Substitutions in a nanobody designed against a YpoC-like protein

The target is a YpoC-like domain-containing protein from Bacillaceae. The site is largely helical and brings together stretches near the two ends of its chain. All structures and binding outcomes described here are computed predictions, and none has been measured.

Target sequence: MAKRSEEISRLLEEWENIKNHLNQLFQERDTKNASKWMEKGIGLFEQFLLWTNEGALTPNDSIPNHQLTYKPVNIDERLAFIKARPALYHSYRQLSELMVEQEKLFAKKNIVKKNV

Starting nanobody: EVQLVESGGGLVQAGGSLRLFCAASGFTIKHYIMAWLRQAPGKRREWVAYILLRGIASYADSVRDRFTISRDNAKNTVSLQMNSLKPEDTAIYFCAAISFALSGSSGALVPYSHWGQGTQVTVSS

Structure prediction before any mutation:
């Protein structure tokens, strides 16, 4: 089993833990703590995006999202919105959608497109 | 030792139902995308369904609305409920665990983690 694959799996488990906290914080309307946990979640998504595209990145450079091979539709605009307003529940919903979209892109690459 | 063992196949009349099971041992499925594939006689193996870590499922067009994939991480099993079966569903059905892997600059294929031996489903008219 590839080491990076285990790291991605642990990242997605941590994201589930972060979602559990965020669900509670948004219910309590605790926007200050929600923003803090959203920043953690944004970091996980950016790492997930990087690791699922690792073969397309140049070393040691910050690469704009639009140069990634496997990325959600309109990622630049969506991620910019989320980063600008991390305490909004809508930003949490969008981040959650991005995580699922990226996992689906990975699955499509590895299951659907490879077994023809 | 890592194993996936499929069961639940058999002979069924068109319009009938079967439920397939996949039992995993030697690893936990909770960290994997799980899938069902099938191979009919004389045809290539084709994707049937996959299920993400959180339980979101996707299906091939040919089985959508008739088949349901589910996972039970606590029991370390995956299942495929197959309803309204047709003769064209006749195949050996395989369970697979898909590890996350690098998209390499080398161009290497992403390694499949594990495959089962398969279970035969035969649908008679």
């Amino acid at each position: 089993m590839a080491k990076r694959s285990e790291e991605i799996s642990r990242l997605l488990e941590e994201w589930e833990n972060i979602k559990n906290h965020l669900n509670q914080l948004f219910q309590e309307r605790d926007t200050k703590n929600a923003s803090k946990w959203m920043e953690k979640g944004i970091g996980l998504f950016e790492q997930f995006l990087l690791w699922t595209n690792e073969g397309a990145l140049t070393p040691n450079d910050s690469i704009p999202n639009h140069q990634l091979t496997y990325k959600p539709v309109n990622i630049d605009e969506r991620l910019a919105f989320i980063k600008a307003r991390p305490a909004l529940y809508h930003s949490y919903r969008q981040l959650s959608e991005l995580m699922v979209e990226q996992e689906k892109l990975f699955a499509k690459k590895n299951i659907v497109k490879k077994n023809v | 030792e890592v194993q996936l063992v499929e069961s639940g196949g058999g002979l069924v009349q068109a319009g009938g139902s079967l439920r397939l099971f996949c039992a995993a041992s030697g690893f936990t499925i909770k960290h994997y995308i799980m899938a069902w594939l099938r191979q009919a006689p004389g045809k290539r193996r084709e994707w049937v369904a996959y299920i993400l870590l959180r339980g979101i499922a996707s299906y091939a067009d040919s089985v959508r609305d008739r088949f349901t994939i589910s996972r039970d991480n606590a029991k370390n099993t995956v299942s495929l409920q197959m309803n309204s079966l047709k003769p064209e569903d006749t195949a050996i059905y395989f369970c697979a665990a898909i590890s996350f892997a690098l998209s390499g600059s080398s161009g290497a294929l992403v390694p499949y983690s594990h495959w089962g031996q398969g279970t035969q489903v035969t649908v008679s008219s």

Numbering runs sequentially along each chain and follows no antibody scheme. Residues belong to the binder unless marked as the target's. Each mutant is made from, and compared with, the incumbent, meaning the best design so far.

The first mutant combines S99->G and L109->F in CDR3, the third binding loop. S99 grazes target M1, S5 and F106, and L109 rests on target K114. In this binder, the pair boosts predicted binding and is carried forward. The pose shifts, with F109 against target R4, I8, W51 and L57, and framework L37 reaching target I111. The ring may suit this largely hydrophobic patch while glycine lets the loop adjust, but their effects cannot be separated.

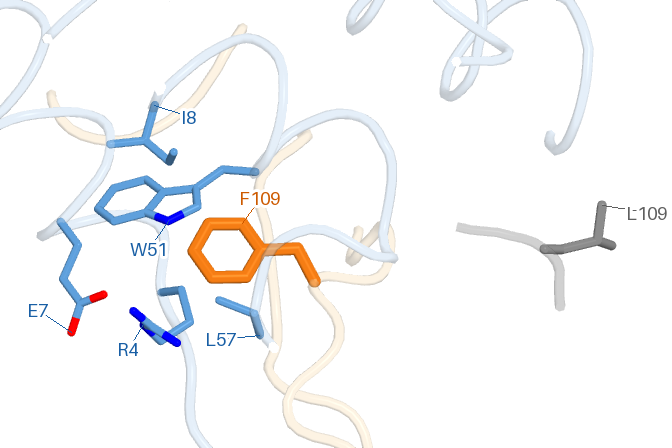
L109->F near target I8, W51 and L57, with the old binder laid onto the new pose (old side chain gray, new one orange, target residues blue). Here and below, any dashes link polar atoms that lie close in one sampled model; only those that persist from model to model count as bonds in the text.

L53->I alters a CDR2 residue that touches target S9 and L12 and makes a backbone hydrogen bond to target E103. The modelled interface afterwards is plausibly about as stable as before, and the incumbent stays. Isoleucine keeps the bond and the contact with target L12, which may be what matters here.

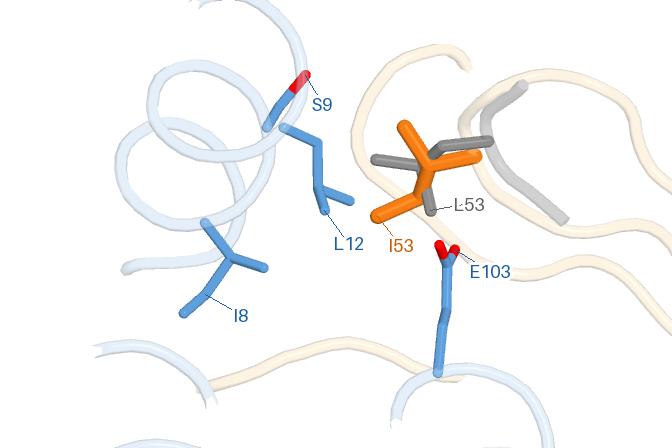
L53->I beside target I8, S9, L12 and E103.

I33->L, L53->N and P111->Q change all three loops. I33 lies against target F106 and A107, L53 against target S9 and L12, and P111 against target N110 and K114. With these installed, the nanobody is predicted to be a far inferior binder. It cannot be placed reliably. Replacing two nonpolar contact residues with amides may contribute.

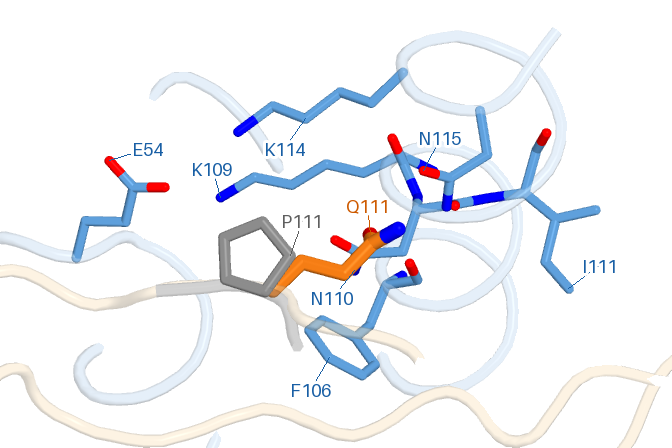
P111->Q, laid onto the earlier pose, near target N110 and K114.

A108->S adds a hydroxyl to a CDR3 residue resting on target E54. Given this substitution, the binder is expected to bind worse. Serine holds no steady contact with the target, perhaps because its hydroxyl favors water or alters the loop's shape.

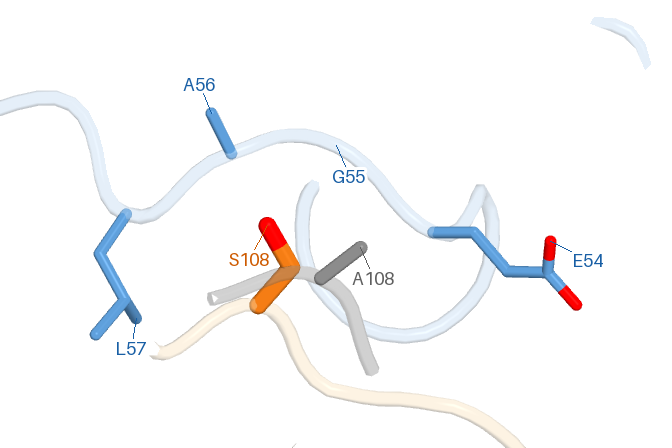
A108->S beside target E54, G55, A56 and L57.

S58->Q lengthens a CDR2 side chain that only brushes target K104. The predicted consequence is that binding worsens greatly, and no dependable pose emerges. Glutamine may need more room than is available, although so light a contact does not explain the size of the loss.

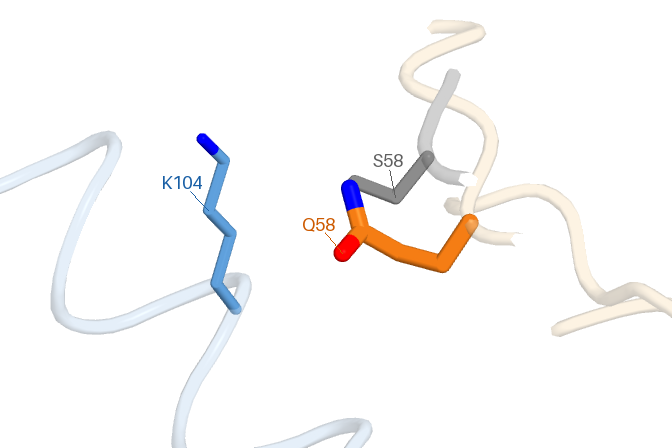
S58->Q next to target K104.

L52->K in CDR2 is paired with F100->V in CDR3. L52 lies on target E103, while F100 contacts target R4, I8, T52 and F106 and makes backbone hydrogen bonds to target R4 and S5. In this binder, the pair sharply reduces predicted binding. The pose is uncertain. A charge at a packing position and the removal of a large ring are both possible causes.

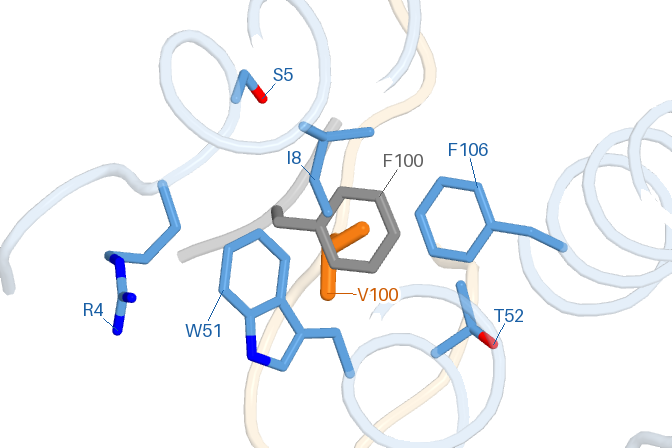
F100->V, laid onto the earlier pose, near target R4, I8 and F106.

L52->F changes only the leucine lying on target E103. The computed interface is plausibly far less stable, with no well-defined arrangement of the chains. A rigid ring may fit poorly where leucine meets the target helix.

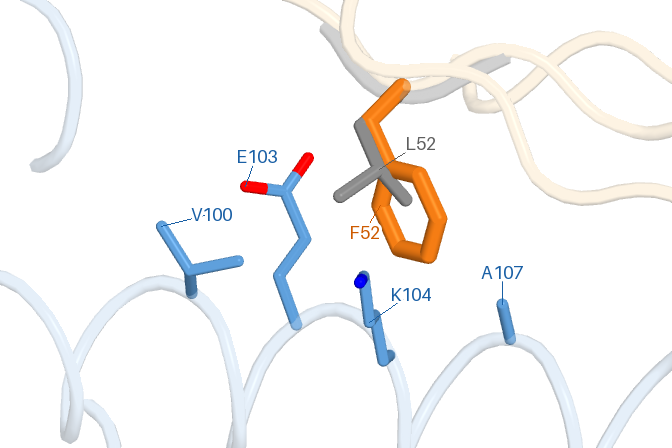
L52->F, laid onto the earlier pose, near target V100, E103 and K104.

Y50->F and R54->P both fall in CDR2, where Y50 contacts target A107 and I111 and R54 forms a salt bridge with target E16. With both installed, the nanobody is expected to prove a much poorer binder. Its position on the target is unresolved. Proline removes the charge and may distort the loop, though the missing tyrosine hydroxyl could also matter.

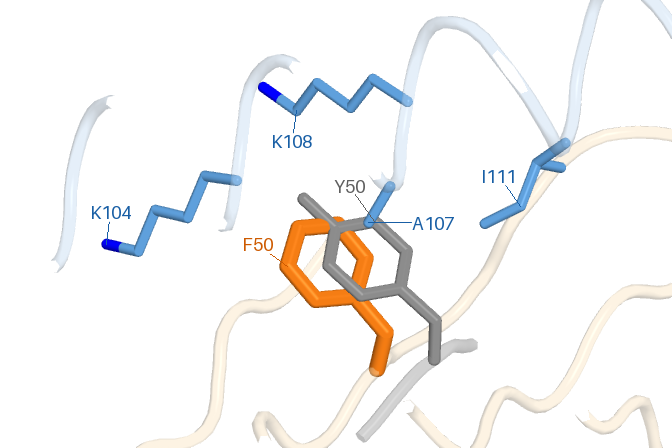
Y50->F beside target K104, A107, K108 and I111.

A35->M enlarges a CDR1 residue touching target I111. If the binder is given this methionine, it is predicted to bind worse. M35 still meets target I111, and CDR3 gains some contacts, but Y32, I33 and L37 lose theirs with target S5, F106 and I111, respectively. The added bulk seems to displace neighboring packing.

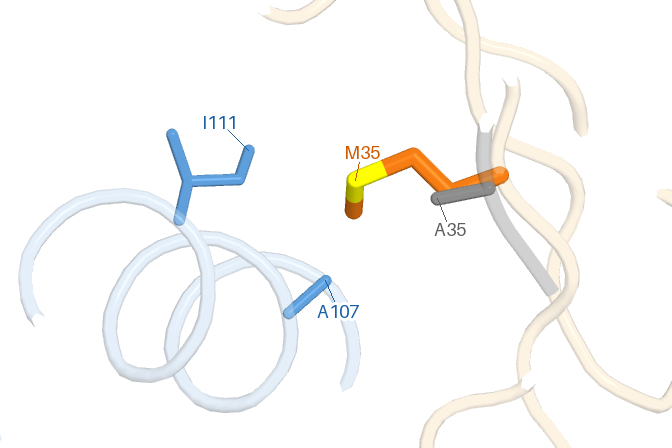
A35->M near target A107 and I111.

The next mutant carries R54->K in CDR2 with F100->L and Y112->D in CDR3. R54 pairs with target E16, F100 lies among target R4, I8, T52 and F106, and Y112 hydrogen-bonds to target K3. Their joint consequence is that predicted binding improves, and all three enter the incumbent. K54 touches target E16 without the salt bridge, and D112 grazes target R4. L100 contacts target I8, W51 and F106 and bonds backbone to backbone with target S5. Leucine may fit this hydrophobic patch more comfortably, but no mutant isolates it.

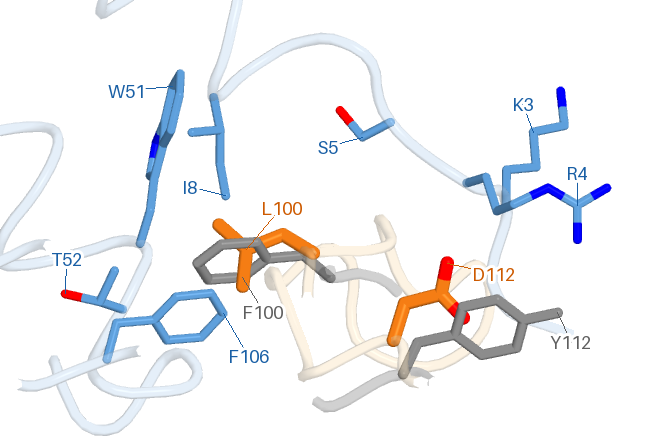
F100->L and Y112->D with target K3, R4, I8, W51 and F106.

H31->N in CDR1 accompanies the reversion G99->S. H31 touches target E6 and hydrogen-bonds to target S9, while G99 skims target I8 and F106. In this binder, the two greatly reduce modelled binding. The pose shifts, N31 meets target S9 without the hydrogen bond, and I33 and L53 lose contacts. Either the missing bond or a less flexible CDR3 could be responsible.

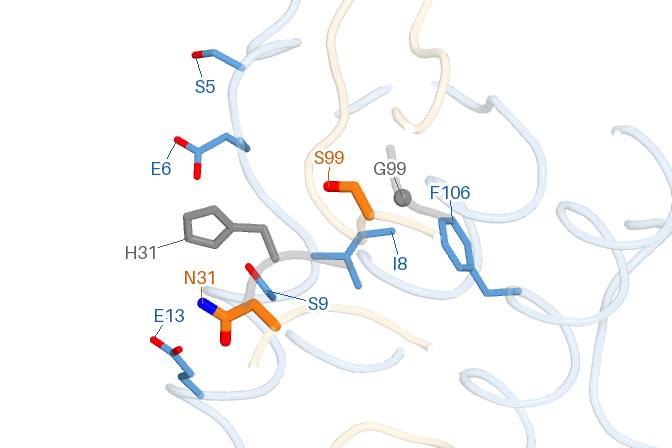
H31->N and G99->S with target E6, I8, S9 and F106.

Y32->D in CDR1 comes with A108->N in CDR3. Y32 leans on target R4, and A108 now lies at the fringe of target E54 and G55. The predicted interface is plausibly about as stable as before, so neither is kept. D32 and D112 both form salt bridges with target R4, while N108 brushes target A56. The charge pairs may only repay the lost tyrosine packing and the cost of shedding water.

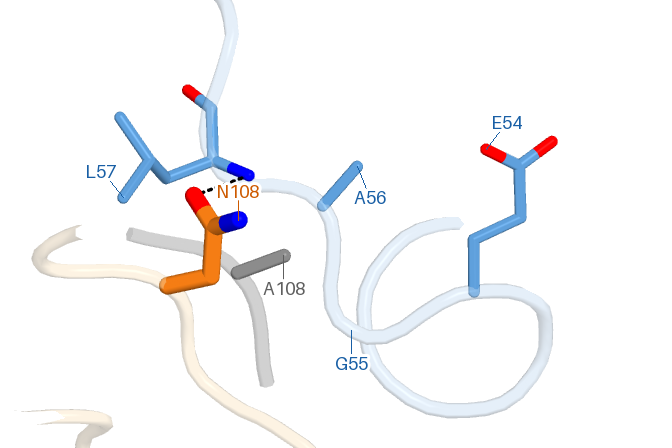
A108->N beside target E54, G55, A56 and L57.

G104->E replaces a CDR3 glycine in faint contact with target M1. With it installed, the nanobody is predicted to be a superior binder and becomes the incumbent. E104 makes a backbone-to-backbone hydrogen bond with target M1. The gain may therefore reflect a steadier main chain more than the added charge.

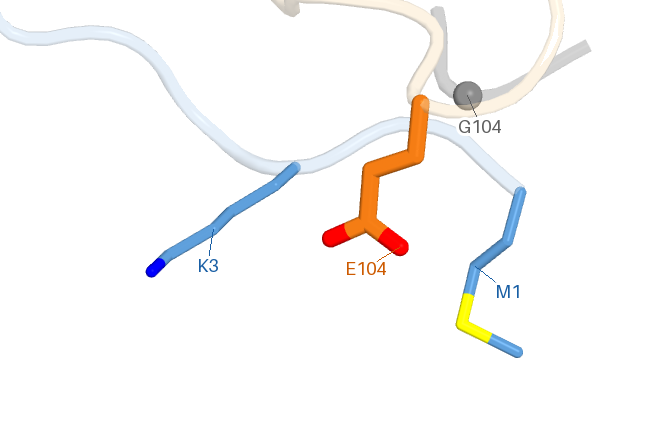
G104->E near target M1 and K3.

L52->V and I56->L reshape CDR2 side chains resting on target E103 and V100, respectively. Given both, the binder is expected to bind far worse, and no trustworthy pose results. Both positions stay hydrophobic, which suggests that length and branching matter at one or both.

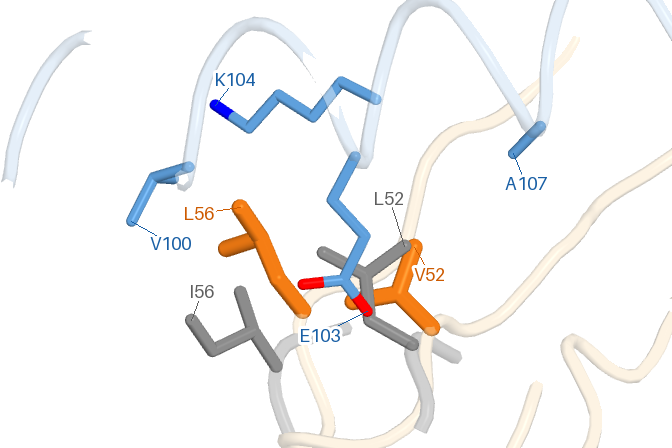
L52->V and I56->L near target V100, E103 and K104.

K30->N and H31->T are adjacent in CDR1. K30 just reaches target S9, while H31 contacts target E6 and S9 and hydrogen-bonds to the latter. The computed consequence is that binding worsens severely. N30 remains peripheral, and T31 keeps both contacts but lacks the bond. This echoes H31->N and points to the histidine, although neither mutant changes it alone.

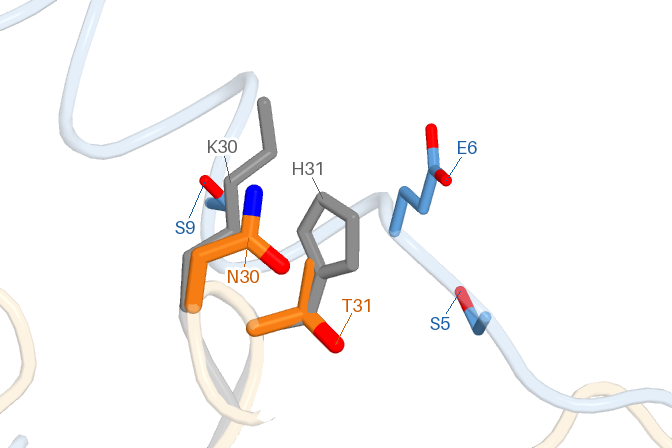
H31->T and K30->N beside target S5, E6 and S9.

I98->V, S103->R and D112->E all lie in CDR3. I98 sits against target F106, N110 and I111, S103 skims target M1 and A2, and D112 grazes target R4. In this binder, the set reduces predicted binding. V98 and R103 keep the same partners and E112 settles against target R4, but Y32, W47 and A101 lose contact with target R4, I111 and A2, respectively. The cost appears to be spread across the interface.

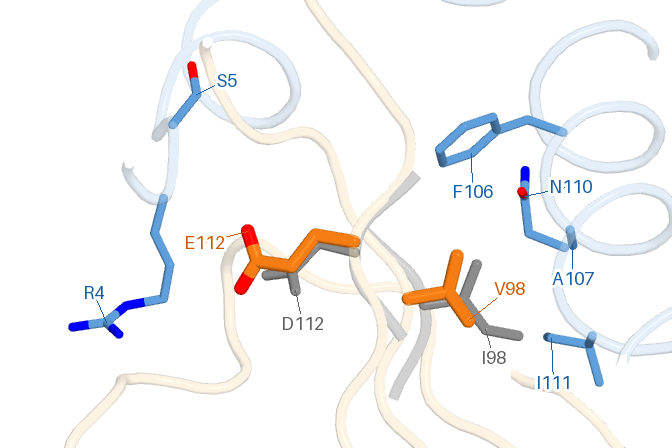
I98->V and D112->E with target R4, F106, N110 and I111.

L100->Y is combined with the reversion F109->L in CDR3. L100 touches target F106 and bonds to the backbone of target S5. F109 contacts target S5, E7, W51 and L57 and bonds to the backbone of target G55. The modelled interface afterwards is plausibly far less stable. Y100 adds contact with target N110 and a hydrogen bond to target K109, but L109 retains only target W51. Lost aromatic packing at 109, crowding at 100, or both may outweigh these additions.

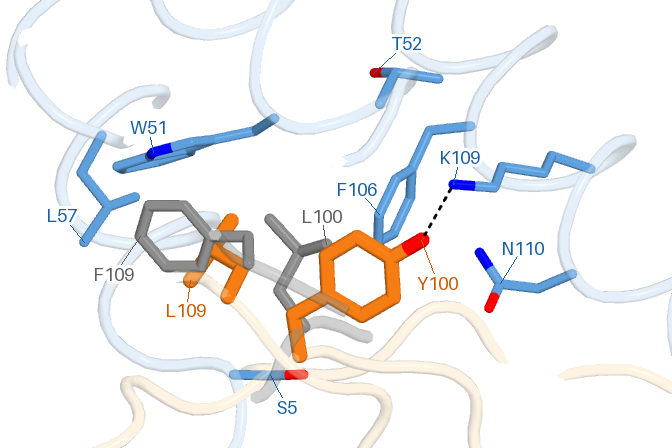
L100->Y and F109->L with target S5, W51, L57, F106 and K109.

The best design overall carries R54->K, S99->G, F100->L, G104->E, L109->F and Y112->D. It is predicted to bind far better than the starting nanobody, although its interface is modelled with only moderate confidence.

Final sequence: EVQLVESGGGLVQAGGSLRLFCAASGFTIKHYIMAWLRQAPGKRREWVAYILLKGIASYADSVRDRFTISRDNAKNTVSLQMNSLKPEDTAIYFCAAIGLALSESSGAFVPDSHWGQGTQVTVSS

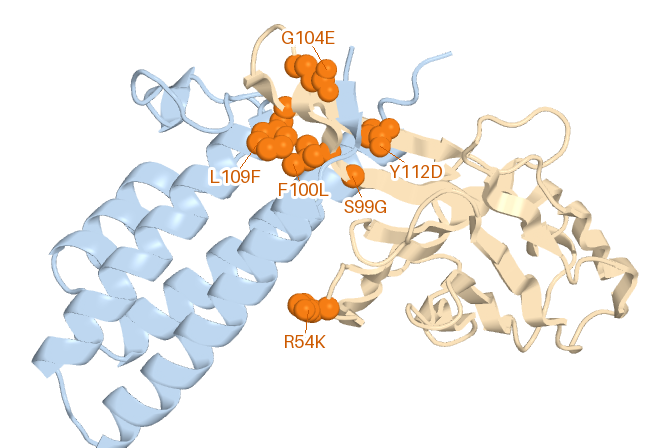
The final complex, with the target pale blue, the binder pale orange and side chains that differ from the start as orange spheres.

Against this target, the predictions favor a CDR3 that combines hydrophobic packing with backbone pairing. They favor an aromatic ring at 109 against target W51 and L57, leucine at 100 against target F106, and glycine at 99, though each was tested only alongside other substitutions. The main chains of L100, L102 and E104 pair with target S5, K3 and M1, and those of G107 and F109 with target L57 and G55. Glutamate in place of glycine at 104 is the one gain shown in isolation.

Elsewhere, the predictions favor keeping histidine at 31 for its hydrogen bond to target S9, leucine at 52 against target E103, and leucine or isoleucine at 53 against target L12. A35, L37, W47, Y50 and I98 supply a largely nonpolar surface around target I111. The substitutions to avoid are those that add bulk at 35 or 58, a ring at 52 or a hydroxyl at 108. Salt bridges appear to be a poor guide here, since predicted binding improves in a mutant that loses the one to target E16 and merely holds in a mutant that gains them with target R4.